# An antibody Fv against a CheW-like domain

The surface that this antibody Fv covers on its target, a CheW-like domain-containing protein from Azospirillum, is made mostly of loops, with a few strand positions and a little helix. It is rich in acidic side chains, mixed with some basic and hydrophobic ones.

Target sequence: MEAVEGERVAGYLILTDIEGRRHALRASTVLGISEADDFGDECLLQMPGGRLLRVKRSLDEILTWLC

Starting Fv: VH: EVQLVQSGAEVKKPGSSVKVSCKASGGSFSDKIFSWVRQAPGQGLEWMGAIKHSRDVTNYAQKFQGRVTITADESTSTAYMELSSLRSEDTAVYYCARSETHLSELDYWGQGTLVTVSS VL: NFMLTQPHSVSESPGKTVTISCTRSSGSIENDFVQWYQQRPGSAPTTVIYEDDKRPSGVPDRFSGSIDSSSNSASLTISGLKTEDEADYYCQSYDSSDQIEVFGGGTKLTVL

Backbone model:
Amino acid sequence: MEAVEGERVAGYLILTDIEGRRHALRASTVLGISEADDFGDECLLQMPGGRLLRVKRSLDEILTWLC
Amino acid sequence: EVQLVQSGAEVKKPGSSVKVSCKASGGSFSDKIFSWVRQAPGQGLEWMGAIKHSRDVTNYAQKFQGRVTITADESTSTAYMELSSLRSEDTAVYYCARSETHLSELDYWGQGTLVTVSS
Amino acid sequence: NFMLTQPHSVSESPGKTVTISCTRSSGSIENDFVQWYQQRPGSAPTTVIYEDDKRPSGVPDRFSGSIDSSSNSASLTISGLKTEDEADYYCQSYDSSDQIEVFGGGTKLTVL
Repeated sequence: MEAVEGERVAGYLILTDIEGRRHALRASTVLGISEADDFGDECLLQMPGGRLLRVKRSLDEILTWLC
Repeated sequence: EVQLVQSGAEVKKPGSSVKVSCKASGGSFSDKIFSWVRQAPGQGLEWMGAIKHSRDVTNYAQKFQGRVTITADESTSTAYMELSSLRSEDTAVYYCARSETHLSELDYWGQGTLVTVSS
Repeated sequence: NFMLTQPHSVSESPGKTVTISCTRSSGSIENDFVQWYQQRPGSAPTTVIYEDDKRPSGVPDRFSGSIDSSSNSASLTISGLKTEDEADYYCQSYDSSDQIEVFGGGTKLTVL
């Protein structure tokens, strides 16, 4: 069974970036979220070490998954 | 469930304007993105613009900038597209389409509205 | 801005497999999700593939989508062709930089 975006597996949240790469992350490592377009279709997740993760998901959708 | 019902066919003269409506049912209205896409006879799909009412955001394809106005009325759950200065090449079927969460997907489509521009 | 280029028409026999290409003119095909729509005569388009390779509920698994980074293209593959598959097919991507939808020119599929 393949992990689905937005699911938690072993305490990791699965997100797919704009290049189609999957990321498994702890919710606590998300330092901030910014909308990346006027329609609210994309967000930038601020990660430790100055890393930015761009995802094709709305802020509300990501916040639902981080809870 | 989700339905997009468009206004009926129209016959217009060159130089006039047309306003097509798209009444949405199923789910909330203002947080959805409504696009307008037209298709001239025998031709492909051509995106005209989109609106997200809750954010007061509207964007138009360059080709239609200045002639198209896309609006929404939350109280009636209706999106509108108005195209002015009509020409014969504007004869087409005009579709509305709704994106649920992301503009990259046009998830639901209206039945289309034929607009015929003839002298 | 980018364009999506599709063949004008393709044809194949019932029971066979057809592939419709969608080539992106600039920027990587991986940058933006690709959707595929089926349009039968007189009807509105309906989605057969979204997010590159996902099928909406009710779309048969003989419809599949794929991405080829080396040719900068997406493909819609229909196996086990049926006469009901005869339609126009459009690829589409959203250009998030310019905030516009981009459609391919469409491909007429004939099942002979």

Every structure and effect described here comes from computational prediction, and binding has not been measured. Binder residues carry H: for the heavy chain or L: for the light chain, target residues have no prefix, and numbering runs sequentially along each chain. The starting Fv has no reliable placement on the target.

## CDR-H3 and CDR-L1

What does H:H102K, histidine to lysine in CDR-H3, do to the starting design?

Result: The mutant ranks higher and becomes the best design so far. The Fv now takes a defined position, with H:K102 lying against D41 and forming a salt bridge with E61, although the positive R57 is close. Lysine is longer than histidine and more reliably charged, which probably suits these two acids.

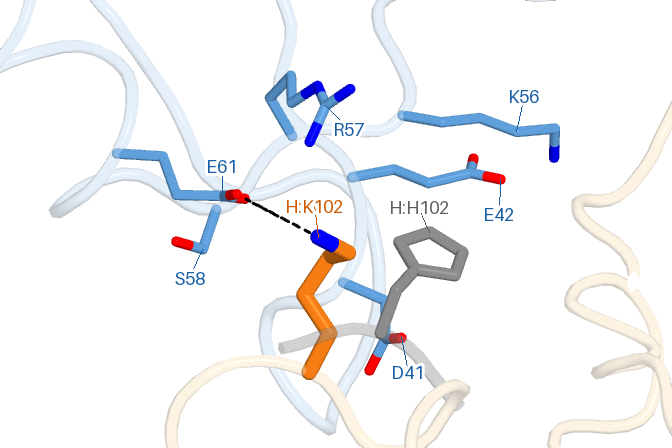
H:H102K with D41, R57, E61 and their neighbours, showing the old side chain in gray, the new one in orange and target residues in blue. Only one of the repeated predictions is pictured each time, with dashes for its possible hydrogen bonds; the text follows the consensus of the predictions, so the two can differ.

With that lysine in place, how does L:E30V in CDR-L1 fare?

Result: It scores above the best design so far and is kept. The glutamate only grazes I18, whereas the valine makes a backbone hydrogen bond to K56. Removing a negative charge near E19 may let the loop settle closer.

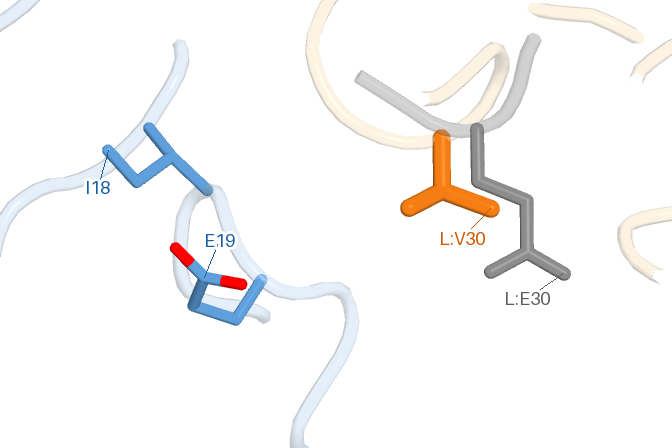
L:E30V beside target I18 and E19.

What happens if H:K102H restores the histidine while L:V30 stays?

Result: This mutant ranks far lower. The lysine's salt bridge to E61 and its contact with D41 are given up, and the Fv can no longer be placed with confidence. L:V30 evidently cannot compensate, so H:K102 stays.

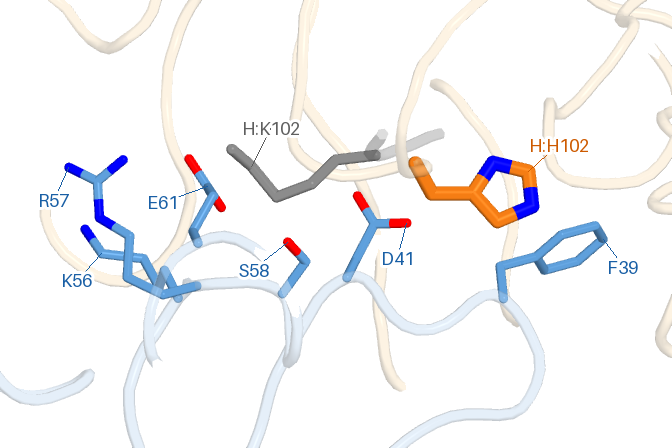
H:K102H laid onto the earlier design's pose, near D41, R57 and E61.

## The second and third CDRs of both chains

How does H:S104Y in CDR-H3 fare together with L:K54D in CDR-L2?

Result: The pair scores far below the best design so far and is dropped. Beforehand, H:S104 hydrogen-bonds to D41 through both backbone and side chain, and L:K54 sits near the like-charged R57. Afterwards there is no dependable pose. Aspartate would seem to suit R57, so crowding by the tyrosine is a plausible cause, but neither mutation is tested alone.

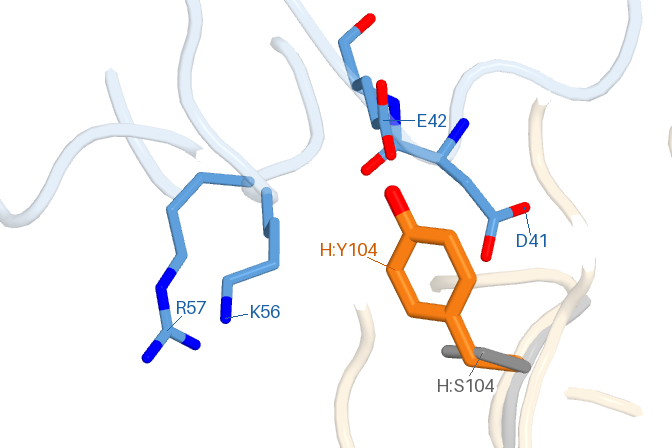
H:S104Y laid onto the earlier design's pose, with D41, E42, K56 and R57.

What follows from combining H:K102L with L:Q99S in CDR-L3?

Result: The combination ranks far lower and is not kept. Leucine cannot form the salt bridge to E61. Serine may be too short to replace L:Q99, which rests against D38 and F39 and hydrogen-bonds to the backbone and side chain of D38. The placement becomes uncertain, and either change could be responsible.

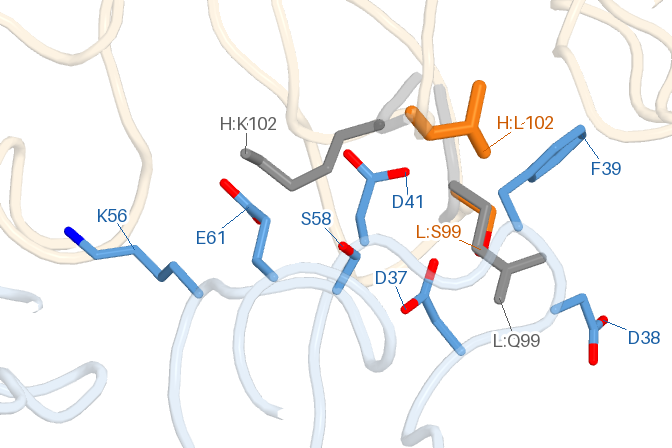
H:K102L and L:Q99S laid onto the earlier design's pose, with target residues including D38, F39, D41 and E61.

Where does H:R55K in CDR-H2, paired with L:Q99Y, place the design?

Result: It scores far below the best design so far, and both mutations are discarded. H:R55 forms a salt bridge with E35 and L:Q99 holds D38, but the mutant has no trustworthy pose to compare. Lysine keeps the charge with less reach, and tyrosine replaces a flexible amide with a bulky ring. Their effects cannot be separated.

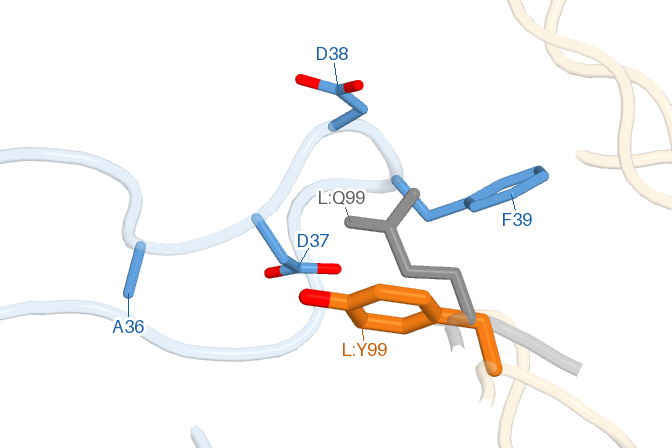
L:Q99Y with target A36, D37, D38 and F39.

## Around target F39

What is the effect of H:L103Q, which puts a polar side chain into CDR-H3?

Result: The mutant ranks lower, so leucine stays. Glutamine keeps both the contact with F39 and the backbone hydrogen bond to D41. Elsewhere, however, L:Y94 loses its hydrogen bond to D37 and L:Q99 comes away from F39. An amide is probably a poorer partner for the aromatic ring, and the disturbance seems to reach the light chain.

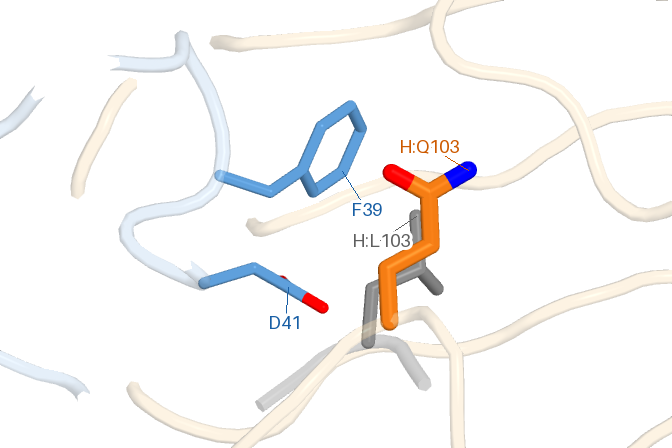
H:L103Q beside target F39 and D41.

How does the design respond to one added hydroxyl, H:A50S in CDR-H2?

Result: It scores below the best design so far, and alanine is retained. Both residues touch F39, but with serine the hydrogen bond from the H:S104 side chain to D41 disappears, as do the contacts of L:F33 with R57 and L:Q99 with F39. A polar group against the ring may shift the whole fit.

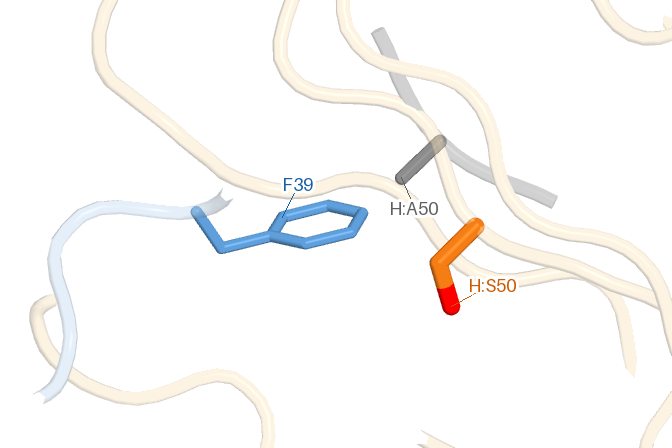
H:A50S next to target F39.

## Along CDR-L1

What comes of L:D32S, aspartate to serine?

Result: This mutant ranks higher and is carried forward. The aspartate sits near E42, another negative charge, while the serine merely brushes K56. Relief of that repulsion is the likely benefit, and it apparently outweighs the loss of a hydrogen bond from L:S96 to E42.

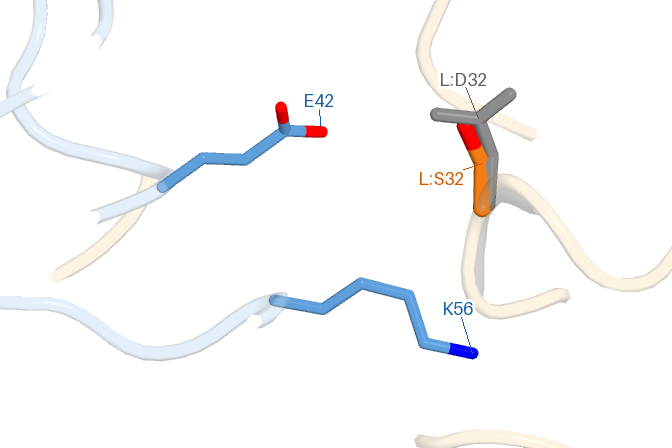
L:D32S with target E42 and K56.

Next door, how does L:N31F compare?

Result: It scores far below the best design so far and is set aside. Asparagine hydrogen-bonds to the backbone of I18. Phenylalanine cannot, and makes only glancing contact with I18, E19, E42 and K56. The larger side chain seems to give up a specific bond without gaining a snug fit.

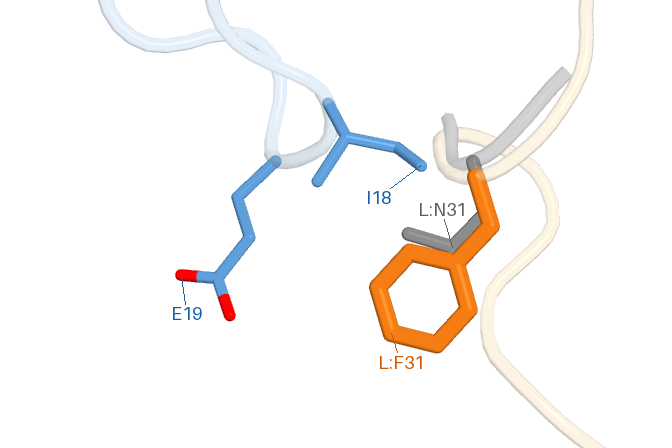
L:N31F near target I18 and E19.

## CDR-H3 beside target D41

What does an aromatic ring do in H:L103F?

Result: The mutant ranks about level, and leucine remains. Phenylalanine preserves the contact with F39 and the backbone bond to D41. Nearby, H:K102 trades its packing against D41 for hydrogen bonds to the backbones of D41 and K56, L:Y94 gains packing against D37, and H:K52 loses a bond to the F39 backbone. Set beside the glutamine mutant, this suggests that hydrophobicity matters more here than exact shape.

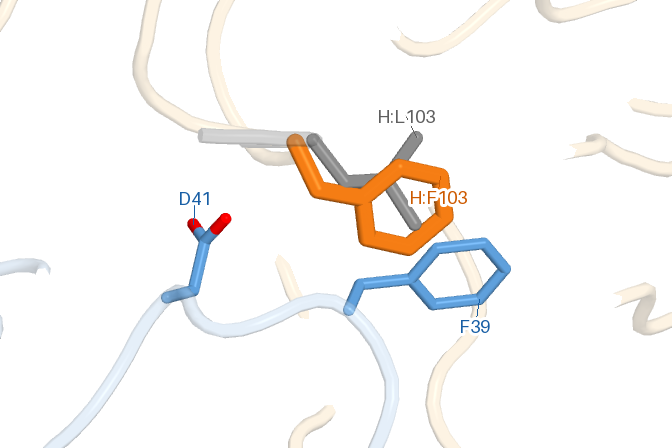
H:L103F beside target F39 and D41.

How does H:K102L behave on its own?

Result: It ranks far lower, so lysine is retained. In the best design so far, H:K102 lies against D41, R57, S58 and E61 and forms its salt bridge with E61. With leucine, no convincing pose emerges. Histidine has the same effect, which points to a need for a positive charge on a long side chain.

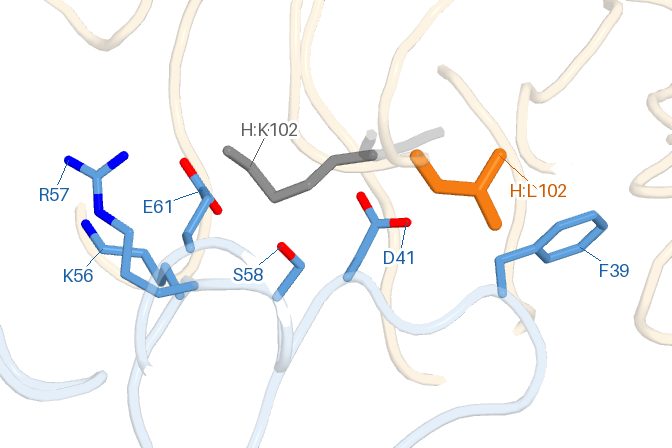
H:K102L laid onto the earlier design's pose, among D41, R57, S58 and E61.

## The light-chain loops and neighbouring CDR-H3

What difference does the extra carbon of L:V30I make?

Result: The two designs score about the same, and valine stays. At this stage valine rests against E19 as well as making its backbone bond to K56, and isoleucine does likewise. Either branched hydrophobic residue appears adequate.

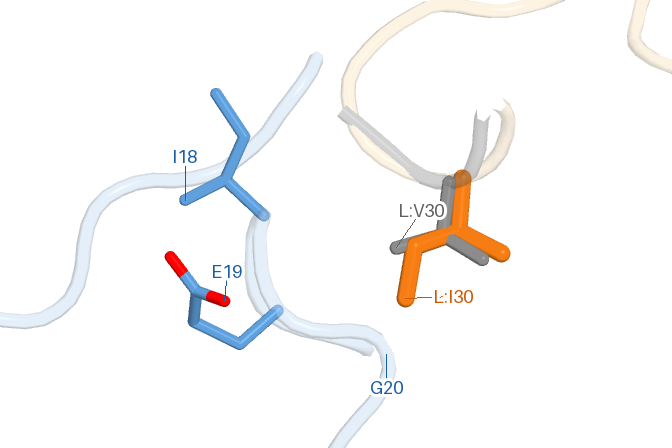
L:V30I with target I18, E19 and G20.

How does L:S96H in CDR-L3 turn out?

Result: It scores below the best design so far and is not adopted. Serine lightly touches E42 and R54, whereas histidine sits firmly against E42. The contacts do not explain the drop, but they show that closer packing need not help.

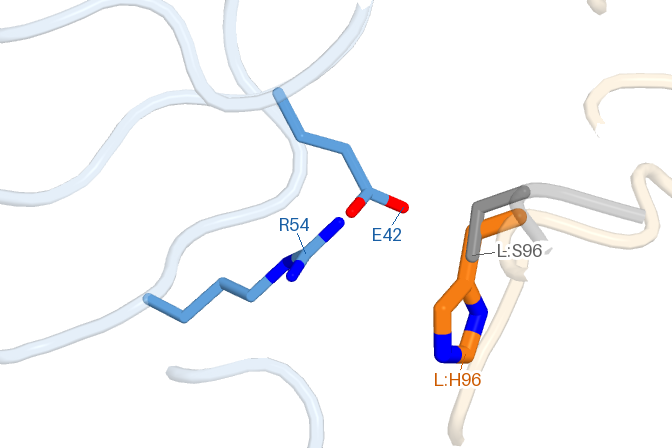
L:S96H near target E42 and R54.

What happens when H:S104N in CDR-H3 is joined by L:E101L in CDR-L3?

Result: The pair ranks higher, and both are kept. H:N104 retains the backbone bond to D41 but lacks the serine's side-chain bond. Neither L:E101 nor L:L101 touches the target consistently. Hydrogen bonds from H:K52 to the F39 backbone and from L:Q99 to the D38 side chain are also lost, so the contacts do not account for the gain. Shedding a negative charge might help against an acidic surface, but neither mutation can be credited alone.

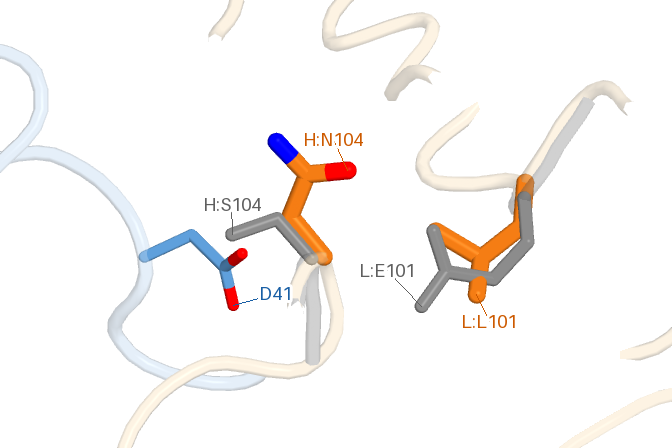
H:S104N and L:E101L, shown with target D41.

## The whole interface

The best design overall carries H:H102K, H:S104N, L:E30V, L:D32S and L:E101L. It ranks far higher than the start, and its interface is predicted with confidence.

Final Fv: VH: EVQLVQSGAEVKKPGSSVKVSCKASGGSFSDKIFSWVRQAPGQGLEWMGAIKHSRDVTNYAQKFQGRVTITADESTSTAYMELSSLRSEDTAVYYCARSETKLNELDYWGQGTLVTVSS VL: NFMLTQPHSVSESPGKTVTISCTRSSGSIVNSFVQWYQQRPGSAPTTVIYEDDKRPSGVPDRFSGSIDSSSNSASLTISGLKTEDEADYYCQSYDSSDQILVFGGGTKLTVL

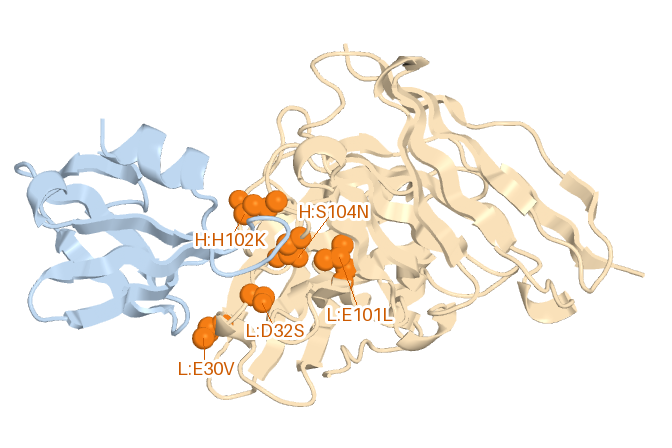
The final complex, with the target in pale blue, the binder in pale orange and side chains that differ from the start as orange spheres.

The predictions favor a hydrophobic setting for F39, with alanine at H:50 and leucine or phenylalanine at H:103. H:I33, H:K52, H:V57 and H:N59 also line that site. They favor lysine at H:102, reaching E61, while the backbone at H:103 and H:104 holds D41. Serine and asparagine both fit at H:104.

On the light chain, they favor valine or isoleucine at L:30, asparagine at L:31 for the I18 backbone, and small, neutral serines at L:32 and L:96. The modelled interface also pairs H:R55 with E35 and L:Q99 with D38, though these are changed only in double mutants. The contacts of L:Y94 with D37, and of L:F33 and L:E51 with R57, are not tested directly.

The predictions disfavor making H:50 or H:103 polar, placing acids at L:30 or L:32, replacing the lysine at H:102 with histidine or leucine, and putting rings at L:31 or L:96.